Engineer: What is the starting design, and how does it sit on ClpQ, an ATP-dependent protease subunit?

Target sequence: MSSFHATTIFAVQHKGRSAMSGDGQVTFGQAVVMKHTARKVRKLFNGKVLAGFAGSVADAFTLFEKFEAKLEEYNGNLKRAAVELAKEWRSDKVLRKLEAMLIVMNQDTLLLVSGTGEVIEPDDGILAIGSGGNYALAAGRALKKHAGESMSASEIARAALETAGEICVYTNDQIILEELE

Starting binder: LRLPDSLSPSAARVLRRFDDMFGPTEFVGRDRELDDEGRRRVRIQAYFDARYYNFYFRDGRFVFVR

Here is the predicted structure of the unmutated complex.
């Protein structure tokens, strides 16, 4: 099944700030770059929540829209919205087949939501997903650990994505960066 | 992105969001159909990047795109 894929998202909580970065690349199949400027990180809930997605374009968009609906239904309660989405995602016959991941955060909480019904809160305030995710994660962990006193959350998020783009052929340098106030 | 005035505000919002994230998109059409379980749904088709995408709504709420 041929599909378009959105590639790399990184999120960090650092010094009381929350930032998320993502690249703009959309790839068709294994090798064809179809788009460089996709906006895969968005502010939700009057600018108080950041969400980013990776996976097939259609599947990720579906989950993003459903997450926003849950977030509004539960009045911005991030953990409740994520848990309820994961329950629906796992149990619904159509949604169970979706191949995507979602990272969501507010000032206090950072979560990964997967199609297996898992909601994961990281111990160190860092998550990354997509083809370049592990490269971004490694870079972000090193920066927070060893350079964190001199860097803002936004600086770490940008640098982590830049590092992933140097390694991952599916991650470009058209970085979208969002930070919560 | 141009959308017909007859689309619900919910549907228009979903399509504009997709266009903003990935654009440009072109509205192709809408119709009513039954899903595999016989339930009524609305299908809105849009064209994006050499491909047609189908946005499905049931009872005015977005269900999925493919």
């Amino acid at each position: 099944m041929s599909s378009f894929h959105a590639t790399t998202i990184f999120a960090v909580q650092h010094k009381g700030r929350s930032a998320m970065s993502g690249d703009g690349q959309v790839t068709f199949g294994q090798a064809v770059v179809m788009k460089h400027t996709a906006r895969k990180v968005r502010k939700l809930f009057n600018g108080k929540v950041l969400a980013g997605f990776a996976g097939s374009v259609a599947d990720a968009f579906t989950l993003f829209e459903k997450f926003e609906a849950k977030l509004e239904e539960y009045n911005g309660n991030l953990k409740r919205a994520a848990v309820e989405l994961a329950k629906e995602w796992r149990s619904d016959k159509v949604l169970r087949k979706l191949e995507a991941m979602l990272i969501v955060m507010n000032q206090d909480t950072l979560l990964l939501v997967s199609g297996t019904g898992e909601v994961i809160e990281p111990d160190d305030g860092i998550l990354a997903i997509g083809s370049g995710g592990n490269y971004a994660l490694a870079a972000g962990r090193a920066l927070k650990k060893h350079a964190g006193e001199s860097m803002s959350a936004s600086e770490i998020a940008r640098a982590a994505l830049e590092t992933a783009g140097e390694i991952c052929v599916y991650t470009n340098d058209q970085i979208i960066l969002e930070e919560l106030e | 992105l141009r959308l017909p005035d007859s689309l619900s505000p919910s549907a228009a919002r979903v399509l504009r969001r997709f266009d903003d994230m990935f654009g440009p998109t072109e509205f192709v059409g809408r119709d009513r159909e039954l899903d595999d379980e016989g339930r009524r749904r609305v299908r809105i088709q849009a064209y994006f990047d050499a491909r047609y995408y189908n946005f499905y709504f049931r009872d005015g709420r977005f269900v999925f795109v493919r």

Analyst: Structures and outcomes here are all model predictions, untested by any assay. The 66-residue minibinder surrounds target F61 with V14, R17, F18 and M21 from its first helix and F55, F62 and V65 from its third and fourth strands. Binder R17 forms salt bridges with target E65 and E68, and binder D20 with target R39 and R42. Each variant is compared with the parent sequence, the best design up to that point.

Engineer: What do the binder swaps F55->M and R66->I do?

Analyst: F55 rests against target F61, while R66 grazes target A58. Predicted affinity falls sharply, and no reliable bound arrangement emerges. Losing an aromatic partner for target F61 may be responsible, though the swaps are not separated.

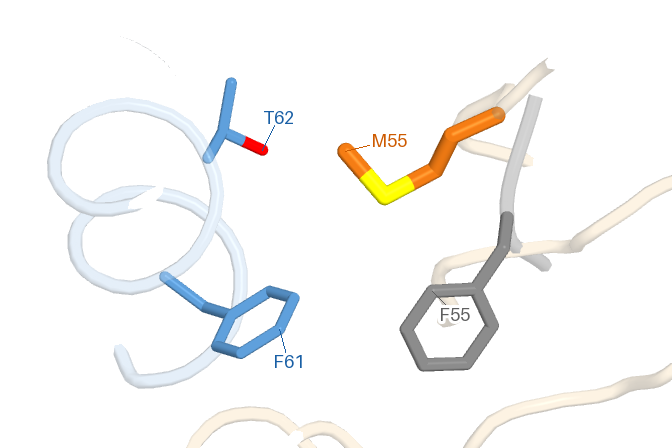
F55->M overlaid on the parent's pose near target F61 and T62, with the old side chain gray, the new orange and target residues blue. In every panel, a dashed line is a polar contact in that particular model; the text counts only contacts that most of the models share.

Engineer: And R32->P with E37->D?

Analyst: Neither loop residue has a lasting target contact. The pair is predicted to boost binding and is carried forward. The new residues also stay off the target, but binder V14, F22 and Y53 gain contacts with target E65, V26 and V57, respectively. Altered loop shape might help indirectly.

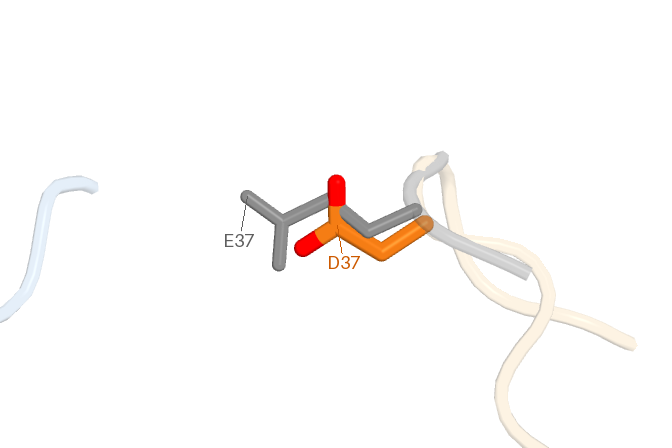
E37->D, with no target residue near enough to draw.

Engineer: How about F22->D and F48->H?

Analyst: Helix residue F22 nestles against target V26, A38, F53 and V57, and loop residue F48 against target F4. Predicted affinity is essentially unchanged, so the parent sequence stays. D22 keeps only target V57, H48 has no stable partner, and binder D20 loses its bridge to target R42. The contacts do not explain why these losses are tolerated.

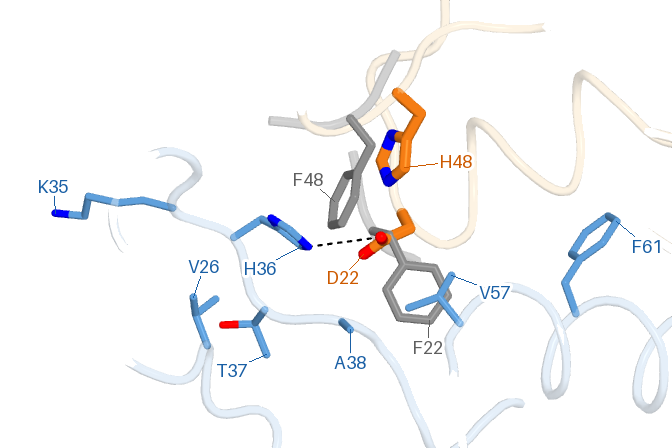
F22->D and F48->H, with target residues including V26, A38 and V57.

Engineer: What happens with M21->R and F62->P?

Analyst: M21 lies against target R42, F53, F61 and F64, with a backbone hydrogen bond to target R39. F62 covers target F61, T62 and E65. The calculation strongly disfavors this variant and cannot place it with confidence. Arginine brings charge into a largely oily site, and proline tends to disrupt strands; either could be enough.

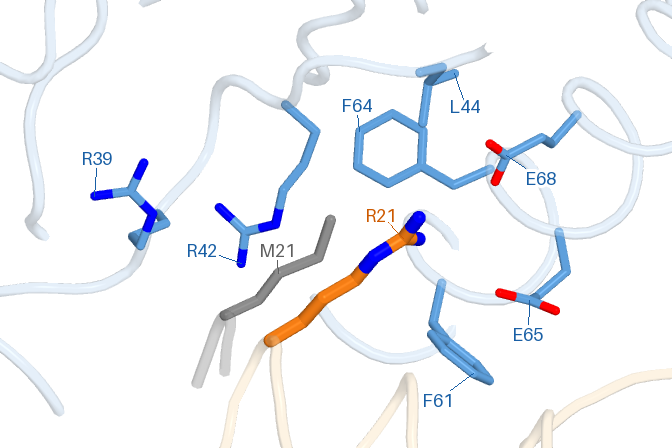
M21->R among target residues including R39, R42, F61 and F64.

Engineer: What about R17->Y with R51->Q?

Analyst: Besides its salt bridges, R17 leans on target F61 and F64. R51, on the third strand, touches target F4 and F28. The modelled interface deteriorates. Y17 keeps both aromatic neighbors and hydrogen-bonds to target E68, while Q51 keeps only target F4. Losing the charge that pairs with two glutamates is a plausible cost.

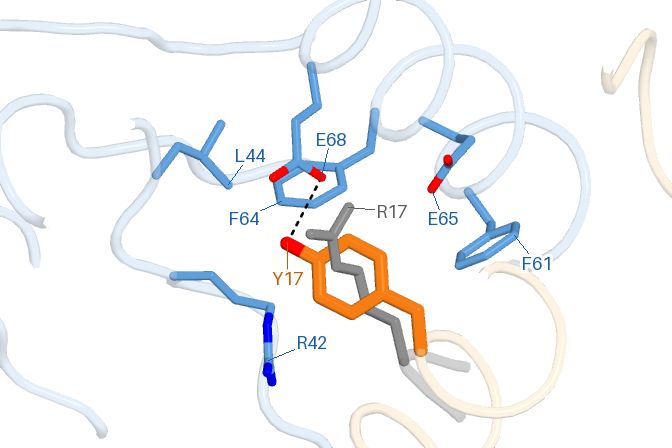
R17->Y beside target R42, F61, F64, E65 and E68.

Engineer: And R2->E with Y47->E?

Analyst: Both sit in loops without a persistent target partner. Predicted affinity rises greatly, and this becomes the parent sequence. Neither glutamate engages the target. Binder F48 gains target V26, and binder V63 loses a backbone hydrogen bond to target K66. That hardly explains so large a gain; a less positive overall charge might contribute.

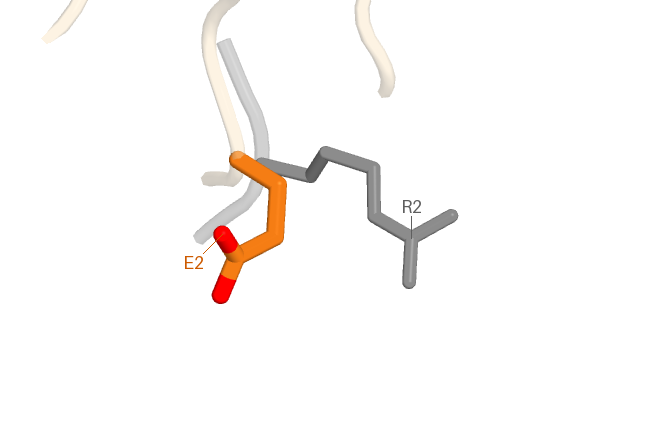
R2->E, with no target residue within drawing range.

Engineer: How does D49->P with F62->L fare?

Analyst: Loop residue D49 touches target F4, and F62 spans target F61, T62 and E65. The pair is predicted to diminish binding severely. P49 adds target M34, but L62 loses target T62, and binder F48 leaves target V26 and K35. Both a stiffened loop and the missing ring could matter.

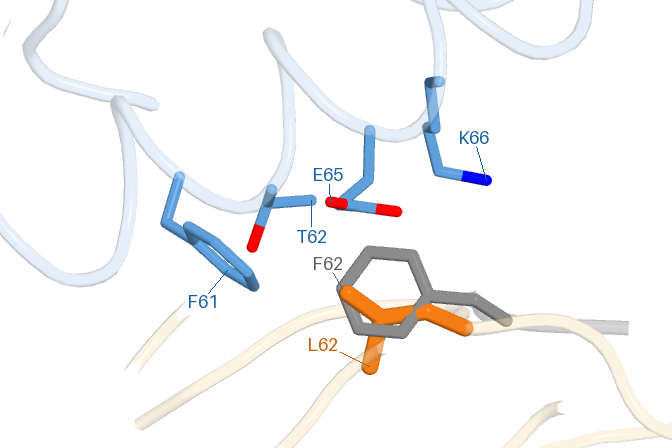
F62->L near target F61, T62, E65 and K66.

Engineer: What if F62->L comes with V63->Y?

Analyst: F62 has those same partners, and its strand neighbor V63 only brushes target T62, K66 and L95. Predicted affinity falls. Y63 reaches target D92, V94 and L95, hydrogen-bonding to the aspartate, yet L62 again misses target T62. Leucine may be too small here, and added contacts do not guarantee a gain.

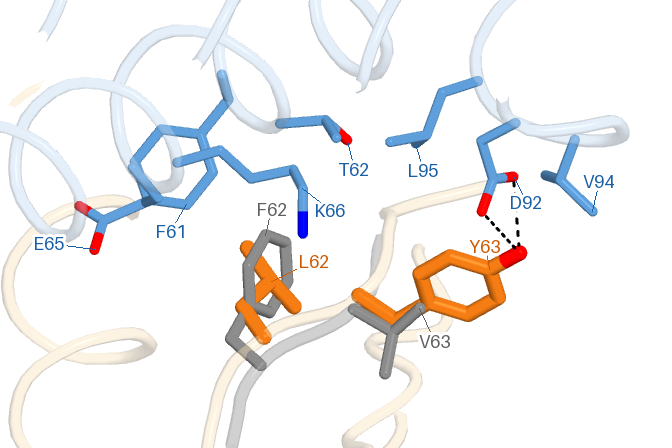
F62->L and V63->Y, with target residues including F61, T62, D92 and V94.

Engineer: What comes of V14->L and R51->Y?

Analyst: V14 touches target F61 and E65, while R51 now just skims target M1. The modelled interface deteriorates badly. Both L14 and binder F62 lose target F61, and Y51 finds no steady partner. The larger leucine may disturb a snug fit around the target's ring.

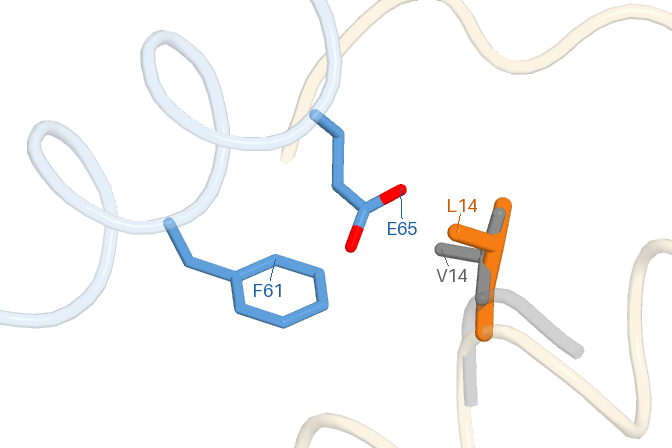
V14->L beside target F61 and E65.

Engineer: And V14->K with F62->V?

Analyst: Both old residues meet target F61 and E65, and F62 also meets target T62. This variant is heavily disfavored by the calculation. K14 forms salt bridges with target E65 and E68, but neither new residue reaches target F61. Extra charge pairing apparently cannot replace that hydrophobic packing.

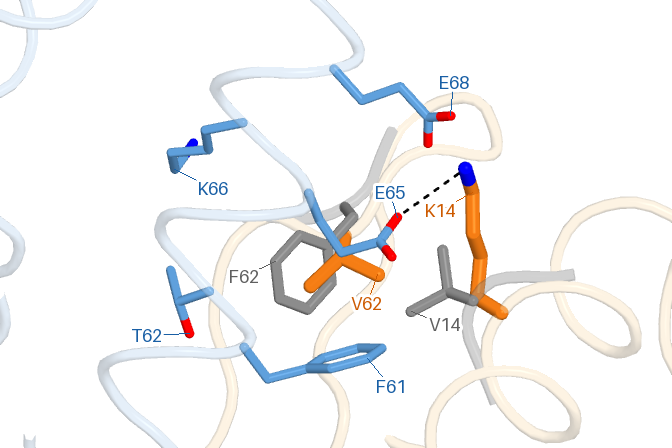
F62->V and V14->K near target F61, T62, E65, K66 and E68.

Engineer: What about V28->L and R66->E?

Analyst: V28, on the first strand, has no regular target contact, and terminal R66 grazes target A58. The swaps are predicted to diminish binding. Contacts at both positions stay the same, and binder V63 regains its bond to target K66, so the cause is unclear.

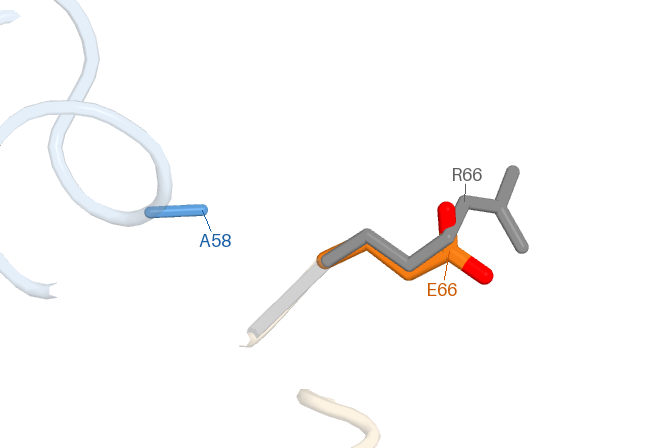
R66->E next to target A58.

Engineer: How do R17->P and R51->E compare with the parent sequence?

Analyst: R17 bridges to target E65 and E68 and lies along target F61 and F64; R51 is marginally in reach of target M1. Predicted affinity falls. P17 retains only target F61, and E51 has no stable contact. The bridges are gone, as with tyrosine, and proline may also strain the helix.

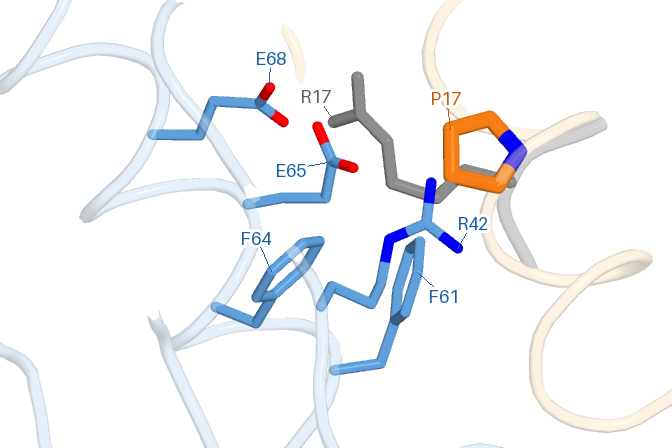
R17->P with target R42, F61, F64, E65 and E68.

Engineer: And F48->W with V65->A?

Analyst: F48 now rests on target V26, M34 and K35. V65 contacts target A58 and F61, with a backbone hydrogen bond to target T62. The calculation disfavors the pair. W48 keeps those partners and adds target F4, whereas A65 keeps only the hydrogen bond. The packing lost with alanine may outweigh anything the larger ring offers.

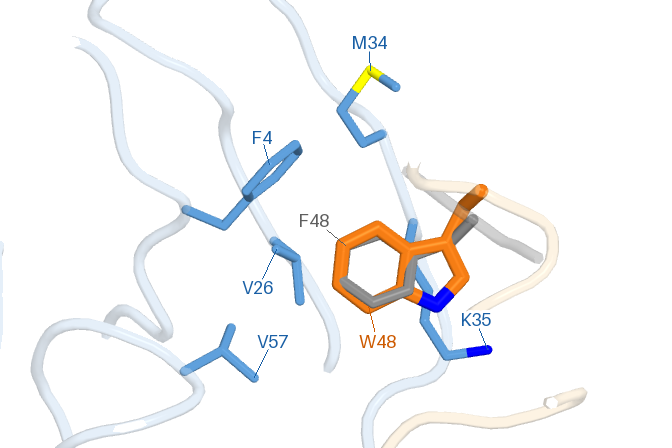
F48->W among target F4, V26, M34, K35 and V57.

Engineer: What does F48->K with R51->V do?

Analyst: F48 occupies that same patch, and R51 lightly touches target M1. Predicted affinity falls steeply. K48 holds no lasting contact, V51 meets target F4, and binder G23 loses its backbone hydrogen bond to target K35. Lysine probably suits this largely nonpolar patch poorly, although histidine was tolerated in an earlier parent where F48 sat differently.

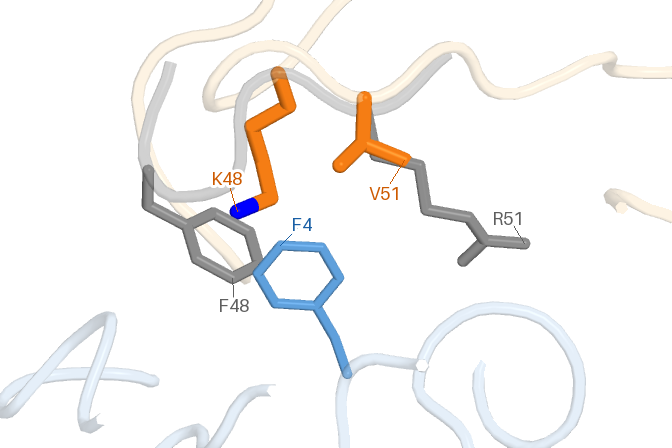
F48->K and R51->V near target F4, with the parent overlaid on the variant's pose.

Engineer: And F48->L with F62->W?

Analyst: F48 lies on target V26, M34 and K35, and F62 on target F61, T62 and E65. The modelled interface deteriorates drastically, leaving no trustworthy pose to inspect. Tryptophan might crowd its site, or leucine underfill the other.

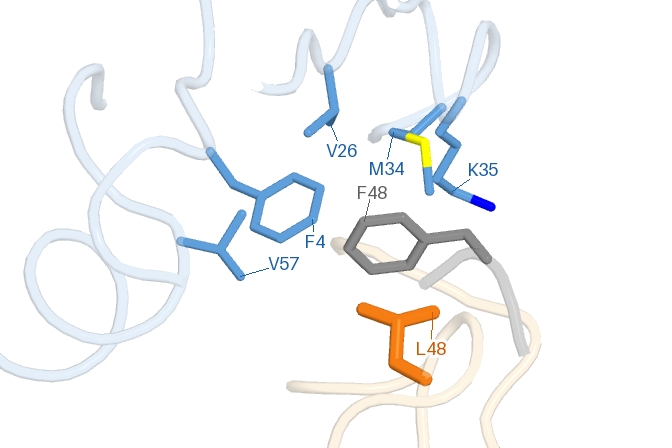
F48->L overlaid on the parent's pose, near target F4, V26, M34, K35 and V57.

Engineer: How about D20->L and F64->M?

Analyst: D20 pairs with target R39 and R42, and binder F64, on the fourth strand, touches target T62 and V94. This combination is predicted to diminish binding. L20 merely brushes target R39, and M64 target T62. The lost salt bridges, the lost ring packing or both could account for it.

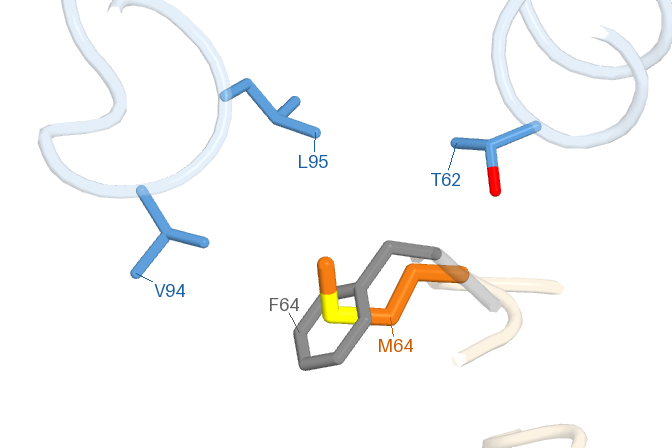
F64->M near target T62, V94 and L95.

Engineer: What happens with R39->K and R51->F?

Analyst: The binder's loop residue R39 grazes target V94, as R51 does target M1. The variant is strongly disfavored by the calculation. K39 has no steady contact, and F51 settles on target F4 and F28, while binder F48 loses target V26 and M34. The new ring may draw the neighboring loop out of place.

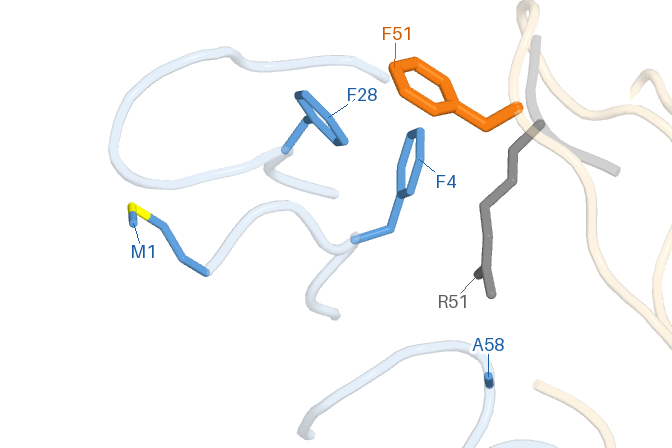
R51->F with target M1, F4, F28 and A58.

Engineer: And F22->W with V65->L?

Analyst: F22 sits against target V26, A38, F53 and V57, and V65 against target A58 and F61. Predicted affinity falls a long way. Both larger residues keep their partners, but binder R17, F48 and Y53 lose packing against target E65, V26 and A58, respectively. Added bulk may push the surrounding surfaces apart.

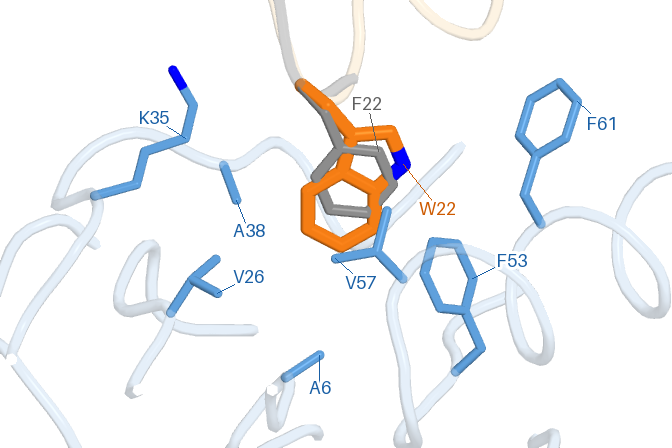
F22->W among target residues including V26, A38, F53 and V57.

Engineer: Which design comes out best overall?

Analyst: The one carrying R2->E, R32->P, E37->D and Y47->E. It is predicted to bind far better than the start, with a confidently modelled interface.

Final binder: LELPDSLSPSAARVLRRFDDMFGPTEFVGRDPELDDDGRRRVRIQAEFDARYYNFYFRDGRFVFVR

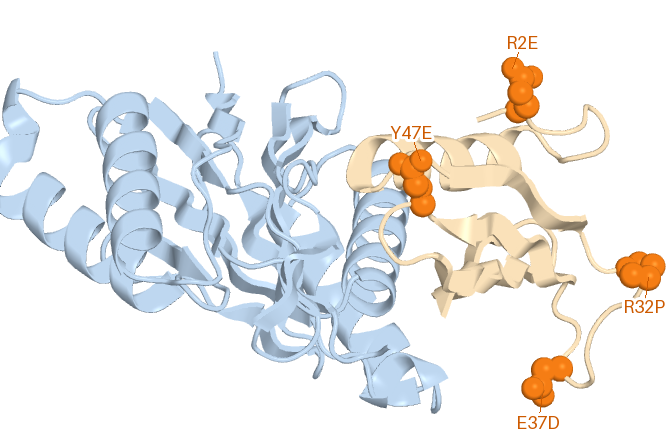
The final complex, with the target pale blue, the binder pale orange and side chains that differ from the start as orange spheres.

Engineer: So what does this target want from a binder?

Analyst: The predictions favor a close hydrophobic fit around target F61: compact valines at binder positions 14 and 65, methionine at 21, and aromatic rings at 18, 55 and 62. Binder F48 extends the packing to target V26 and M34, and binder F64 to target T62 and V94. At the rim, they favor a positive residue at 17 for target E65 and E68, and a negative one at 20 for target R39 and R42. Binder F22 looks less essential than its contacts suggest.

They disfavor variants that put proline at the interface, charge at 14 or 21, or differently sized side chains around target F61, as well as those that remove the charge at 17 or 20. The gains come from loop swaps with no steady target contact, so preserving the binding face while varying loop shape and charge looks most promising. Because every swap comes paired with another, each single-position preference remains an inference.